Interviewer: What chemical problem does this site pose? The target is a helix-turn-helix type 11 domain-containing protein from Bacteroidaceae, and the binder is a 91-residue minibinder.

Designer: Two surfaces meet here. One is a greasy helix face, which wants close-fitting nonpolar side chains. The other is a strand whose backbone can pair with a binder strand, but whose side chains include both charges. Around them lie polar groups that lose water on binding and need new partners. A binder has to satisfy all of this at once.

Interviewer: Here are the two sequences we start from.
Target: MTTLSVISYIERINRVYRLIRMERTGSLDELASLLRVSRRTINNYLEELRLMGAEIRFSRRRNTYYFGNNFVLHATVEARIDADVLDKPHEKEDDIYNYNKH
Starting binder: DEEDSYLLVNVAGKTYRIYVKDLDKELDDELKKISGGRKLSFNELKEALGIVVVEYLIENLIKDEKEAEKLKEYVEKNGPDGMKFTLVKAQ

This is the structural model for those sequences.
């Protein structure tokens, strides 16, 4: 298992958590489409959250998953895709990351 | 290339870059050590990642022994869960 795959998995679980907390997931199919994964993959993410103690319910009226208990997941990884980030690394207070000057 | 993806890790107001491919061997070793062949939970994956990142920082990037010792003490007291990483994916 690669480091990138582990980090990506953690980030996707965190994203599902945030969508459920905001009550902006849509249906199973809509959430799968939003994240560009299969319904099976979404169900695996929901099960992972349930194993951590989440009670996850679906509201037909609001067309969203939501938490039925006071469940909190602390974010560890934030994912970003940005060429500007690649050009601006910073290592110390007074140091500047070596920019790719290209 | 996905191989050039990296983590930004903030420690004591400093931000370090760690290429994710440079962690692969140690992370795989840590996961095997924890797993013993079984499926790992989300929390176990987070912990393994945190441990490997901390060890990498201490061994390779943190040059001040006092700063390295502070990080070791922080992790011993709090575990790696308090650490926050930013994944920057290569295009």
């Amino acid at each position: 298992m690669t480091t990138l795959s582990v980090i990506s998995y953690i980030e996707r679980i965190n994203r599902v958590y945030r969508l459920i907390r905001m009550e902006r997931t849509g249906s199973l199919d809509e959430l799968a489409s939003l994240l560009r994964v299969s319904r099976r993959t979404i169900n695996n993410y929901l099960e992972e959250l349930r194993l951590m103690g989440a009670e996850i319910r679906f509201s037909r009226r609001r067309n969203t998953y939501y938490f039925g208990n006071n469940f909190v997941l602390h974010a560890t990884v934030e994912a970003r895709i940005d060429a500007d980030v690649l050009d601006k690394p910073h290592e110390k207070e007074d140091d500047i990351y070596n920019y790719n000057k290209h | 290339d996905e191989e050039d993806s990296y983590l930004l890790v903030n420690v004591a107001g400093k931000t370090y870059r760690i290429y994710v491919k440079d962690l692969d061997k140690e992370l795989d070793d840590e996961l095997k050590k924890i797993s013993g062949g079984r499926k790992l939970s989300f929390n176990e994956l987070k912990e393994a990642l945190g441990i490997v990142v901390v060890e990498y920082l201490i061994e390779n990037l943190i040059k001040d022994e006092k700063e390295a010792e502070k990080l070791k003490e922080y992790v011993e007291k709090n575990g790696p869960d308090g650490m926050k990483f930013t994944l920057v994916k290569a295009q």

Designer: One caution: everything we say about structure or binding is computed from predicted models, not measured at a bench. The starting binder is our first baseline, and a substitution is carried forward only if the prediction improves.

Interviewer: The first step is Asp24Gln, on the binder's first helix. Asp24 packs on the target's Thr2 and hydrogen-bonds with Thr3, through both side chain and backbone. Would Gln be worth keeping for binding?

Designer: Not especially; predicted binding barely changes, so the baseline stays. Gln24 still packs on Thr2, and its side chain still hydrogen-bonds to Thr3, though the bond from its own backbone is gone. Probably the amide suffices because it is also polar and can hydrogen-bond.

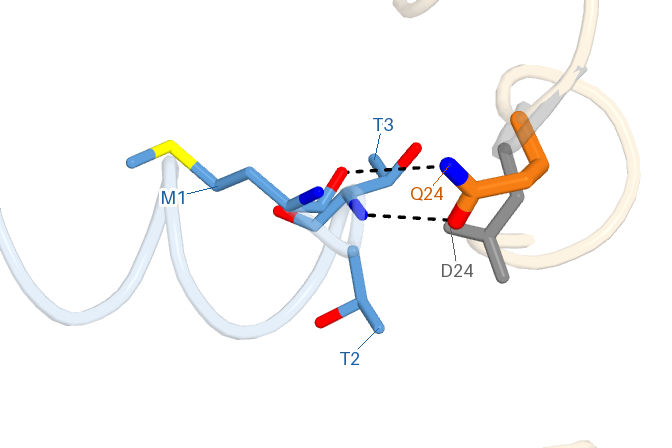
Asp24Gln beside the target's Met1, Thr2 and Thr3, with the old side chain gray, the new one orange and the target's residues blue. The close-ups each come from a single predicted structure, whose polar contacts are dashed; the discussion ignores those that don't recur across predictions.

Interviewer: Next, a pair on the original binder: Lys63Arg, in a loop with no steady target contact, and Thr86Ile, on the third strand, where Thr86 packs on the target's Arg80. Better binder, worse binder or equivalent?

Designer: Better, by prediction, and both substitutions join the baseline. Arg63 still has no steady contact, and Ile86 packs on Arg80 as Thr86 did. The binder also shifts on the target. Ile86 may offer more nonpolar surface to the long part of Arg80's side chain, but the pair was never split, so neither gets sole credit.

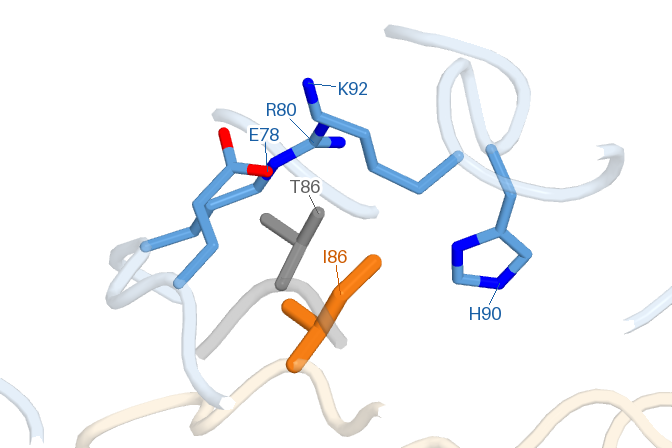
Thr86Ile, with the target's Glu78, Arg80, His90 and Lys92.

Interviewer: This step has three substitutions. Asn43Arg is on the second helix, where Asn43 only grazes the target's Met52. Leu49Asn is on the same helix, where Leu49 packs on Ile7. Phe85Tyr is on the third strand, where Phe85 packs on Val77 and pairs, backbone to backbone, with Thr76 and Glu78. Tighter or looser than the baseline?

Designer: Much looser, as predicted, so the baseline is unchanged. The model finds no dependable placement for this variant, so there are no new contacts to interpret. One suspect is Leu49Asn, which puts a polar amide where a nonpolar side chain met Ile7, but the three aren't separated.

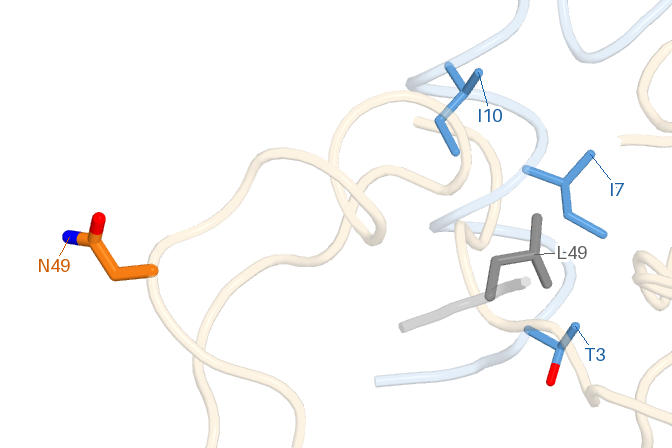
Leu49Asn laid onto the earlier design's pose, near the target's Thr3, Ile7 and Ile10.

Interviewer: Now Leu7Phe and Asn10Leu on the first strand, with Ile86Arg on the third. Leu7 packs on the target's Ile7, Asn10 merely brushes Tyr97, and Ile86 packs on Arg80. Good idea or bad idea?

Designer: Bad idea; predicted binding drops sharply, and the baseline stands. Phe7 still packs on Ile7, Leu10 has no steady contact, and Arg86 gains a salt bridge with Glu78. But the pose shifts, and backbone hydrogen bonds from Val20 to Thr3 and between Lys89 and Arg80 disappear. Bringing a positive charge near the target's Arg80 may be part of the cost, though the trio can't be untangled.

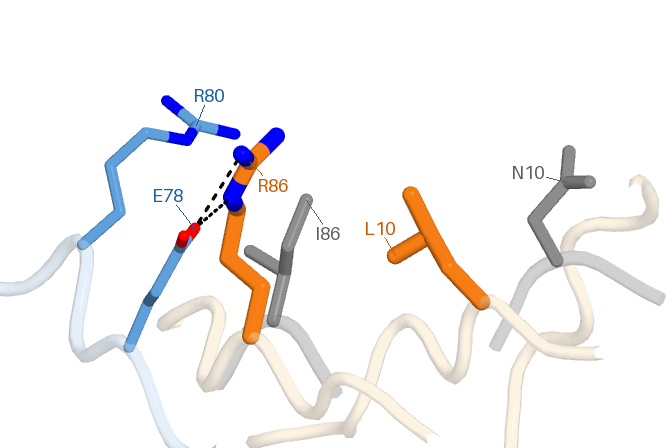
Ile86Arg and Asn10Leu, with the old binder laid onto the new pose and the target's Glu78 and Arg80 drawn.

Interviewer: Two substitutions at the edges: Glu67Val, on the third helix, with no steady contact, and Gln91Phe, at the chain's end, where Gln91 lightly touches the target's Asp82 and Ala83. Does this make a weaker binder?

Designer: Yes, a weaker one is predicted, by a plain margin, so the baseline holds. Val67 only grazes Ile81 and Phe91 finds no steady partner. Meanwhile the pose shifts: Phe85 loses its backbone pairing with Thr76 and Glu78, and Ile86 leaves Arg80. Those losses fit the result, but don't show which substitution causes them.

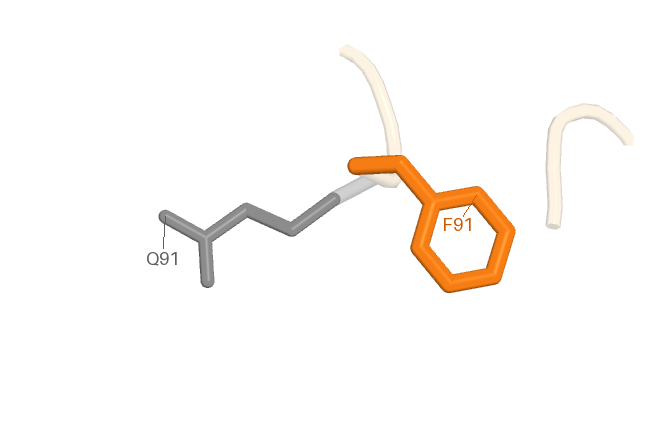
Gln91Phe, with the old binder laid onto the new pose and no target residue close enough to be drawn.

Interviewer: A single substitution on the second helix: Phe42Tyr. Phe42 packs on the target's Ile10, Ile13, Met52 and Leu73, and its backbone hydrogen-bonds to Glu48. Favourable or unfavourable?

Designer: Favourable, according to the prediction, and Tyr42 enters the baseline. It keeps all those contacts, packs on Asn14 too, and adds a hydrogen bond to Asn14. The likely reason is that tyrosine keeps the aromatic ring while its hydroxyl gives polar Asn14 a partner.

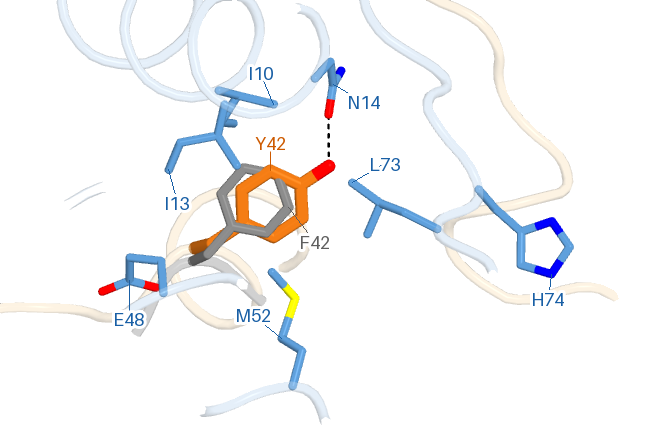
Phe42Tyr among the target's Ile10, Ile13, Asn14, Glu48, Met52, Leu73 and His74.

Interviewer: Back to position 24, this time with Asp24Tyr. Asp24 now packs on the target's Thr2, and its side chain hydrogen-bonds to Thr3. Would this one be worth keeping?

Designer: No, predicted binding plainly declines, and Asp24 stays. Tyr24 still packs on Thr2 but loses the hydrogen bonds to Thr3. Nearby, Asp28 and Leu31 lose their contacts with Met1. The bulkier ring seems a poor substitute for a small polar group here; Gln24, which kept its side-chain bonds to Thr3, came out even.

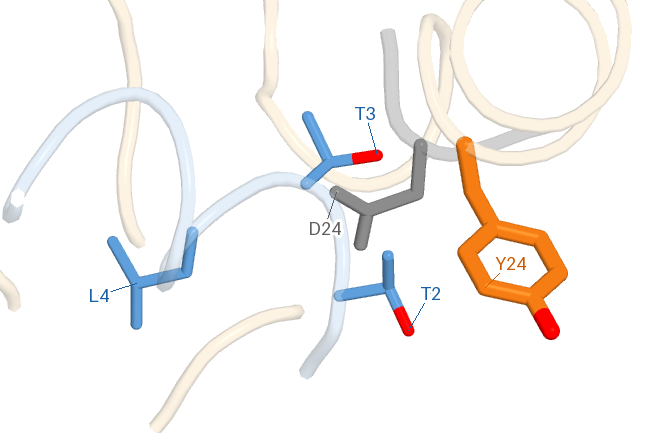
Asp24Tyr beside the target's Thr2, Thr3 and Leu4.

Interviewer: Lys46Pro comes next, on the second helix. The Lys46 side chain hydrogen-bonds to the backbone of the target's His74. Better, worse or equivalent?

Designer: Much worse, by prediction, so Lys46 remains in the baseline. Pro46 packs on Ile10 but can't replace the hydrogen bond to His74. Proline also lacks the backbone hydrogen that a helix normally uses, so it may disturb the helix as well.

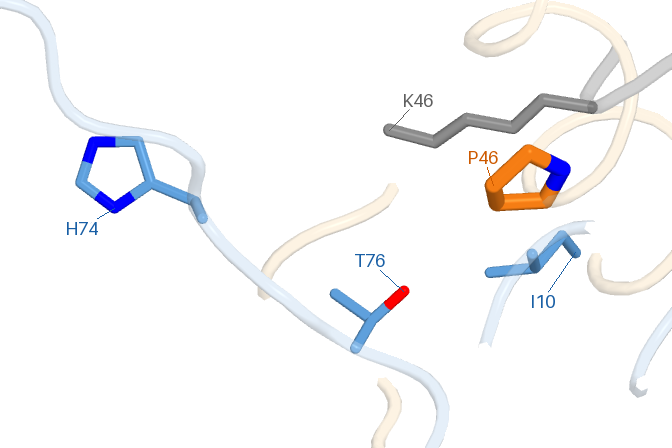
Lys46Pro near the target's Ile10, His74 and Thr76.

Interviewer: Another trio. Leu27Arg is on the first helix, where Leu27 packs on the target's Thr3 and Val6. Tyr42Phe removes the hydroxyl that reaches Asn14. Lys84Phe is on the third strand, where Lys84 just touches Thr76. Tighter or looser?

Designer: Far looser in the prediction, and the baseline doesn't move. Arg27 barely reaches Thr3, and Phe42 loses the Asn14 contacts. Phe84 does gain packing on Thr76 and Glu78, without rescuing the design. Tyr42Phe exactly undoes an earlier gain, so it should account for some of the drop. The rest can't be divided, though a charged Arg27 suits nonpolar Val6 poorly.

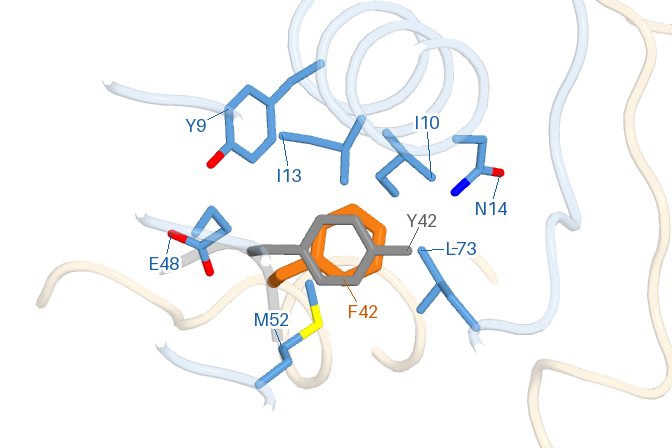
Tyr42Phe among the target's Tyr9, Ile10, Ile13, Asn14, Glu48, Met52 and Leu73.

Interviewer: Now Tyr19Arg on the second strand and Lys21Pro on the first helix, neither with a steady contact, plus Phe85Val on the third strand. Phe85 packs on the target's Val77 and pairs through its backbone with Thr76 and Glu78. Good idea or bad?

Designer: Good idea; predicted binding rises, and all three join the baseline. Arg19 and Pro21 still touch nothing steadily. Val85 keeps the backbone pairing but gives up Val77, which Lys46 and Leu49 now pack on instead. Perhaps the smaller side chain leaves them room, but the three substitutions arrive together, so the credit is shared.

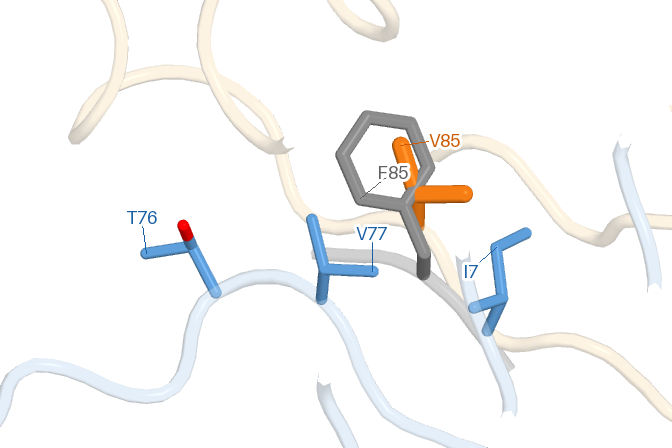
Phe85Val near the target's Ile7, Thr76 and Val77.

Interviewer: Position 86 returns, with Ile86Met. Ile86 packs on the target's Arg80. Is this a weaker binder?

Designer: Not weaker, just equivalent in the prediction, so Ile86 stays. Met86 packs on Glu78, Ala79 and Arg80, but Lys84 loses its salt bridge with Glu78 and its packing on Thr76. Those gains and losses may roughly cancel.

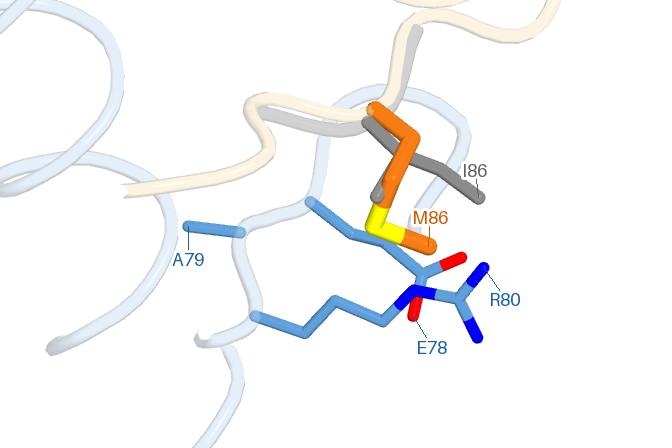
Ile86Met beside the target's Glu78, Ala79 and Arg80.

Interviewer: Then Glu2Pro, in the loop at the start of the binder, where Glu2 just grazes the target's Leu4. Favourable or unfavourable?

Designer: Neither; it looks neutral in the model, and the baseline keeps Glu2. Pro2 has no steady contact, while Ile86 picks up Glu78 and Lys89 picks up Ile81. With so little contact at position 2 to begin with, there is probably little to lose.

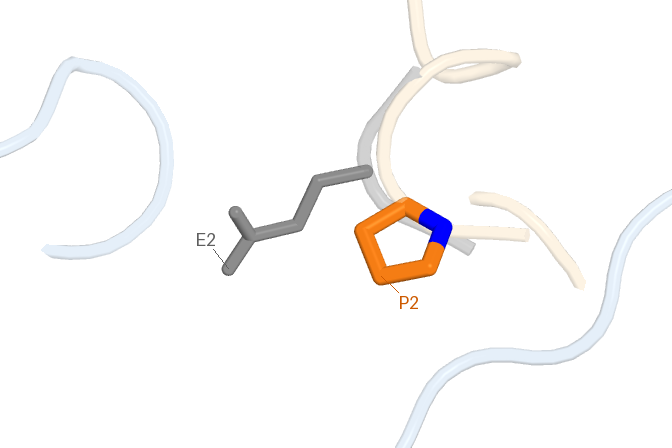
Glu2Pro, with the old binder laid onto the new pose and no target residue close enough to be drawn.

Interviewer: Three helix substitutions: Leu27Phe, Leu31Met and Lys46Glu. Leu27 packs on the target's Thr3 and Val6, Leu31 on Met1, and Lys46 on Val77. Would the set be worth adopting?

Designer: No, the prediction is a large decline, and the baseline stays. Phe27 keeps both its contacts, and Glu46 even packs on Ile10 and hydrogen-bonds to Thr76. But Met31 leaves Met1 and only grazes Val6, Asp28 loses its hydrogen bond to Met1's backbone, and Asp24 drops Thr2. The contacts don't say which substitution does the most harm.

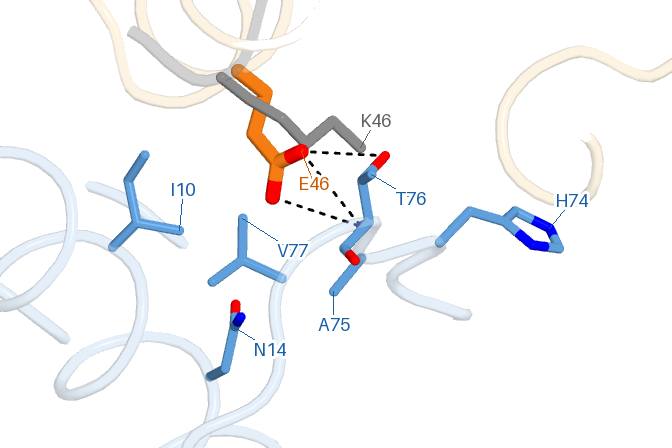
Lys46Glu near the target's Ile10, Asn14, His74, Ala75, Thr76 and Val77.

Interviewer: Next, Ser41Glu, Tyr42Ile and Val85Ser. Ser41, in a loop, lightly touches the target's Glu48. Tyr42 packs on Ile10, Ile13, Met52 and Leu73 and hydrogen-bonds to Asn14. Val85 pairs by backbone with Thr76 and Glu78. Better, worse or equivalent?

Designer: Much worse, as modelled, so nothing changes in the baseline. The model can't settle on a placement, which leaves no contacts to read. Tyr42Ile is a plausible contributor, since isoleucine has neither ring nor hydroxyl, but Glu41 also sets a negative charge near Glu48, and the three aren't separated.

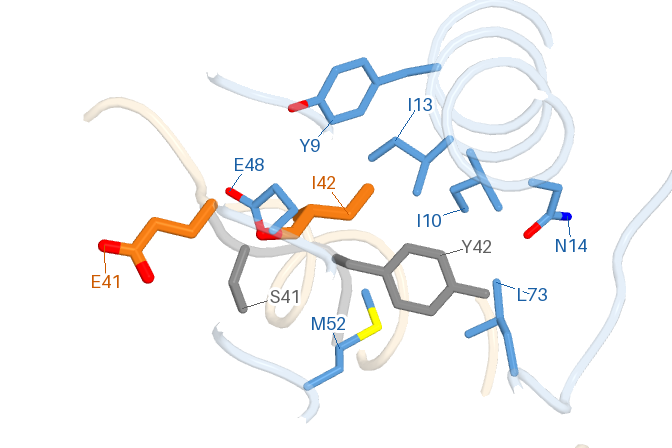
Tyr42Ile and Ser41Glu near the target's Tyr9, Ile10, Ile13, Asn14, Glu48, Met52 and Leu73.

Interviewer: Now Leu45Val on the second helix, with Leu87Ile and Lys89Arg on the third strand. Leu45 packs on the target's Val6, Tyr9 and Ile10. Leu87 packs on Leu4, Ile7 and Ala79 and pairs with Glu78 and Arg80. Lys89 packs on Leu4 and pairs with Arg80 and Asp82. Tighter or looser?

Designer: Far looser, by prediction; the baseline survives intact. Val45 loses Val6, Ile87 keeps its contacts, and Arg89 loses Leu4 and the pairing with Asp82. The pose shifts, and Leu49 drops Ile7 and Val77. Valine's shorter side chain may explain the lost Val6 contact, but not how the blame divides.

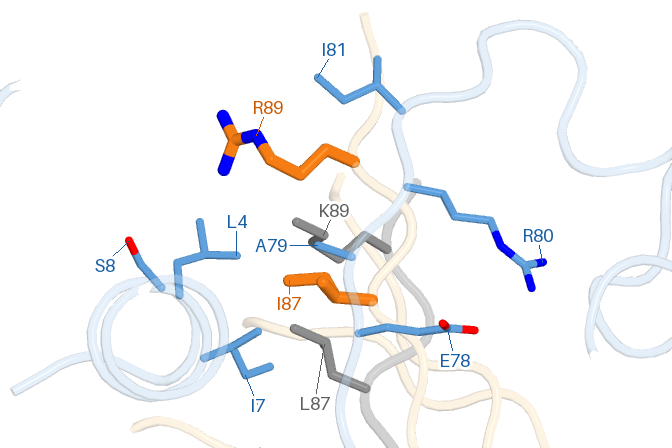
Leu87Ile and Lys89Arg near the target's Leu4, Ile7, Ser8, Glu78, Ala79, Arg80 and Ile81.

Interviewer: So take Leu87Ile alone, with Leu87 still packed on the target's Leu4, Ile7 and Ala79. Good idea or bad idea?

Designer: Bad idea; predicted binding falls a long way even with this one substitution, so Leu87 stays. Ile87 keeps its backbone pairing and its packing on Leu4 and Ile7, but loses Ala79. Isoleucine is as greasy as leucine, so the likely issue is shape: it branches closer to the backbone. The few lost contacts don't fully explain so large a drop.

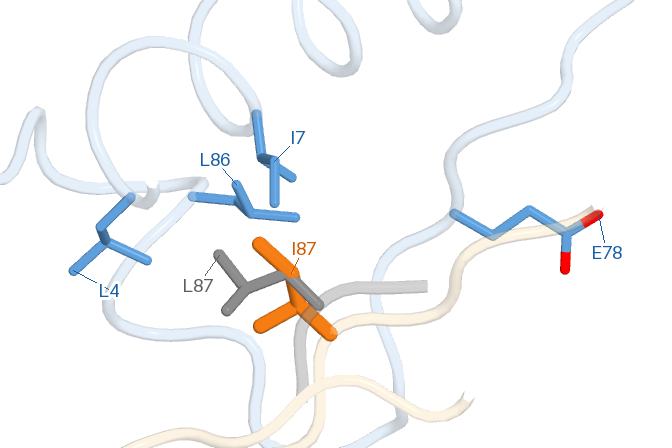
Leu87Ile, with the old binder laid onto the new pose and the target's Leu4, Ile7, Glu78 and Leu86 drawn.

Interviewer: And Asp28Phe, on the first helix, where the Asp28 side chain hydrogen-bonds to the backbone of the target's Met1. Does it weaken the binder?

Designer: Yes, a plainly weaker binder is predicted, and Asp28 is kept. Phe28 packs on Met1 instead, but its side chain can't hydrogen-bond to that backbone. Lys89 also loses its pairing with Arg80. Greasy contact seems not to repay the lost polar one.

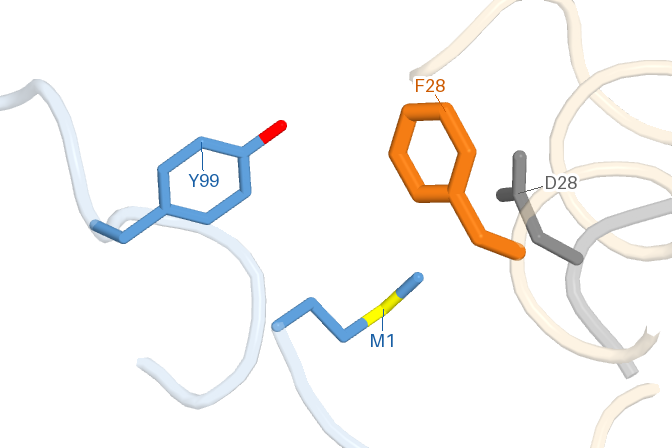
Asp28Phe beside the target's Met1 and Tyr99.

Interviewer: Which design stands as the overall best?

Designer: The one reached with Tyr19Arg, Lys21Pro and Phe85Val, which also carries Lys63Arg, Thr86Ile and Phe42Tyr. It is predicted to bind far better than the starting binder.
Best design: DEEDSYLLVNVAGKTYRIRVPDLDKELDDELKKISGGRKLSYNELKEALGIVVVEYLIENLIRDEKEAEKLKEYVEKNGPDGMKVILVKAQ

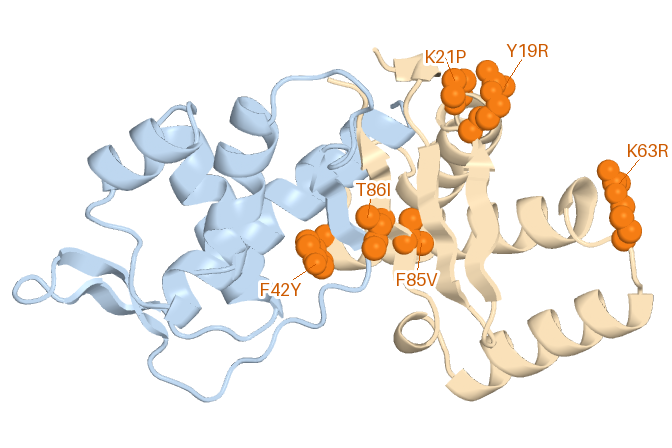
The whole final complex, with the target pale blue, the binder pale orange and the side chains that differ from the start shown as orange spheres.

Interviewer: What, then, does this target want from a binder?

Designer: The predictions favor three things. First, a snug nonpolar core against the target's helix. Leu87 is the clearest case, since even isoleucine costs a lot there. Leu27, Leu45 and Leu49 line the same surface, and are best left nonpolar and well fitted, though their substitutions were only tried in groups.

Second, polar groups where the target offers polar partners. Position 42 wants tyrosine: a ring for the greasy pocket and a hydroxyl for Asn14. Position 24 wants a side chain that hydrogen-bonds with Thr3, so aspartate or glutamine will do but tyrosine won't. Asp28 earns its place at Met1's backbone. Lys46 should stay: proline there is costly, and glutamate fared badly in company.

Third, a third strand that pairs with the target's strand from Thr76 to Asp82. Valine at 85 keeps that pairing, and isoleucine or methionine serves at 86, beside Arg80. Arginine at 86 is a doubtful choice, though it was tried only with other substitutions.

What to avoid is trading a well-placed polar group for bulk, putting charge or polarity into the greasy core, or placing proline within the interface helix. And a new contact isn't proof of progress: several variants gain one and are still predicted to bind worse.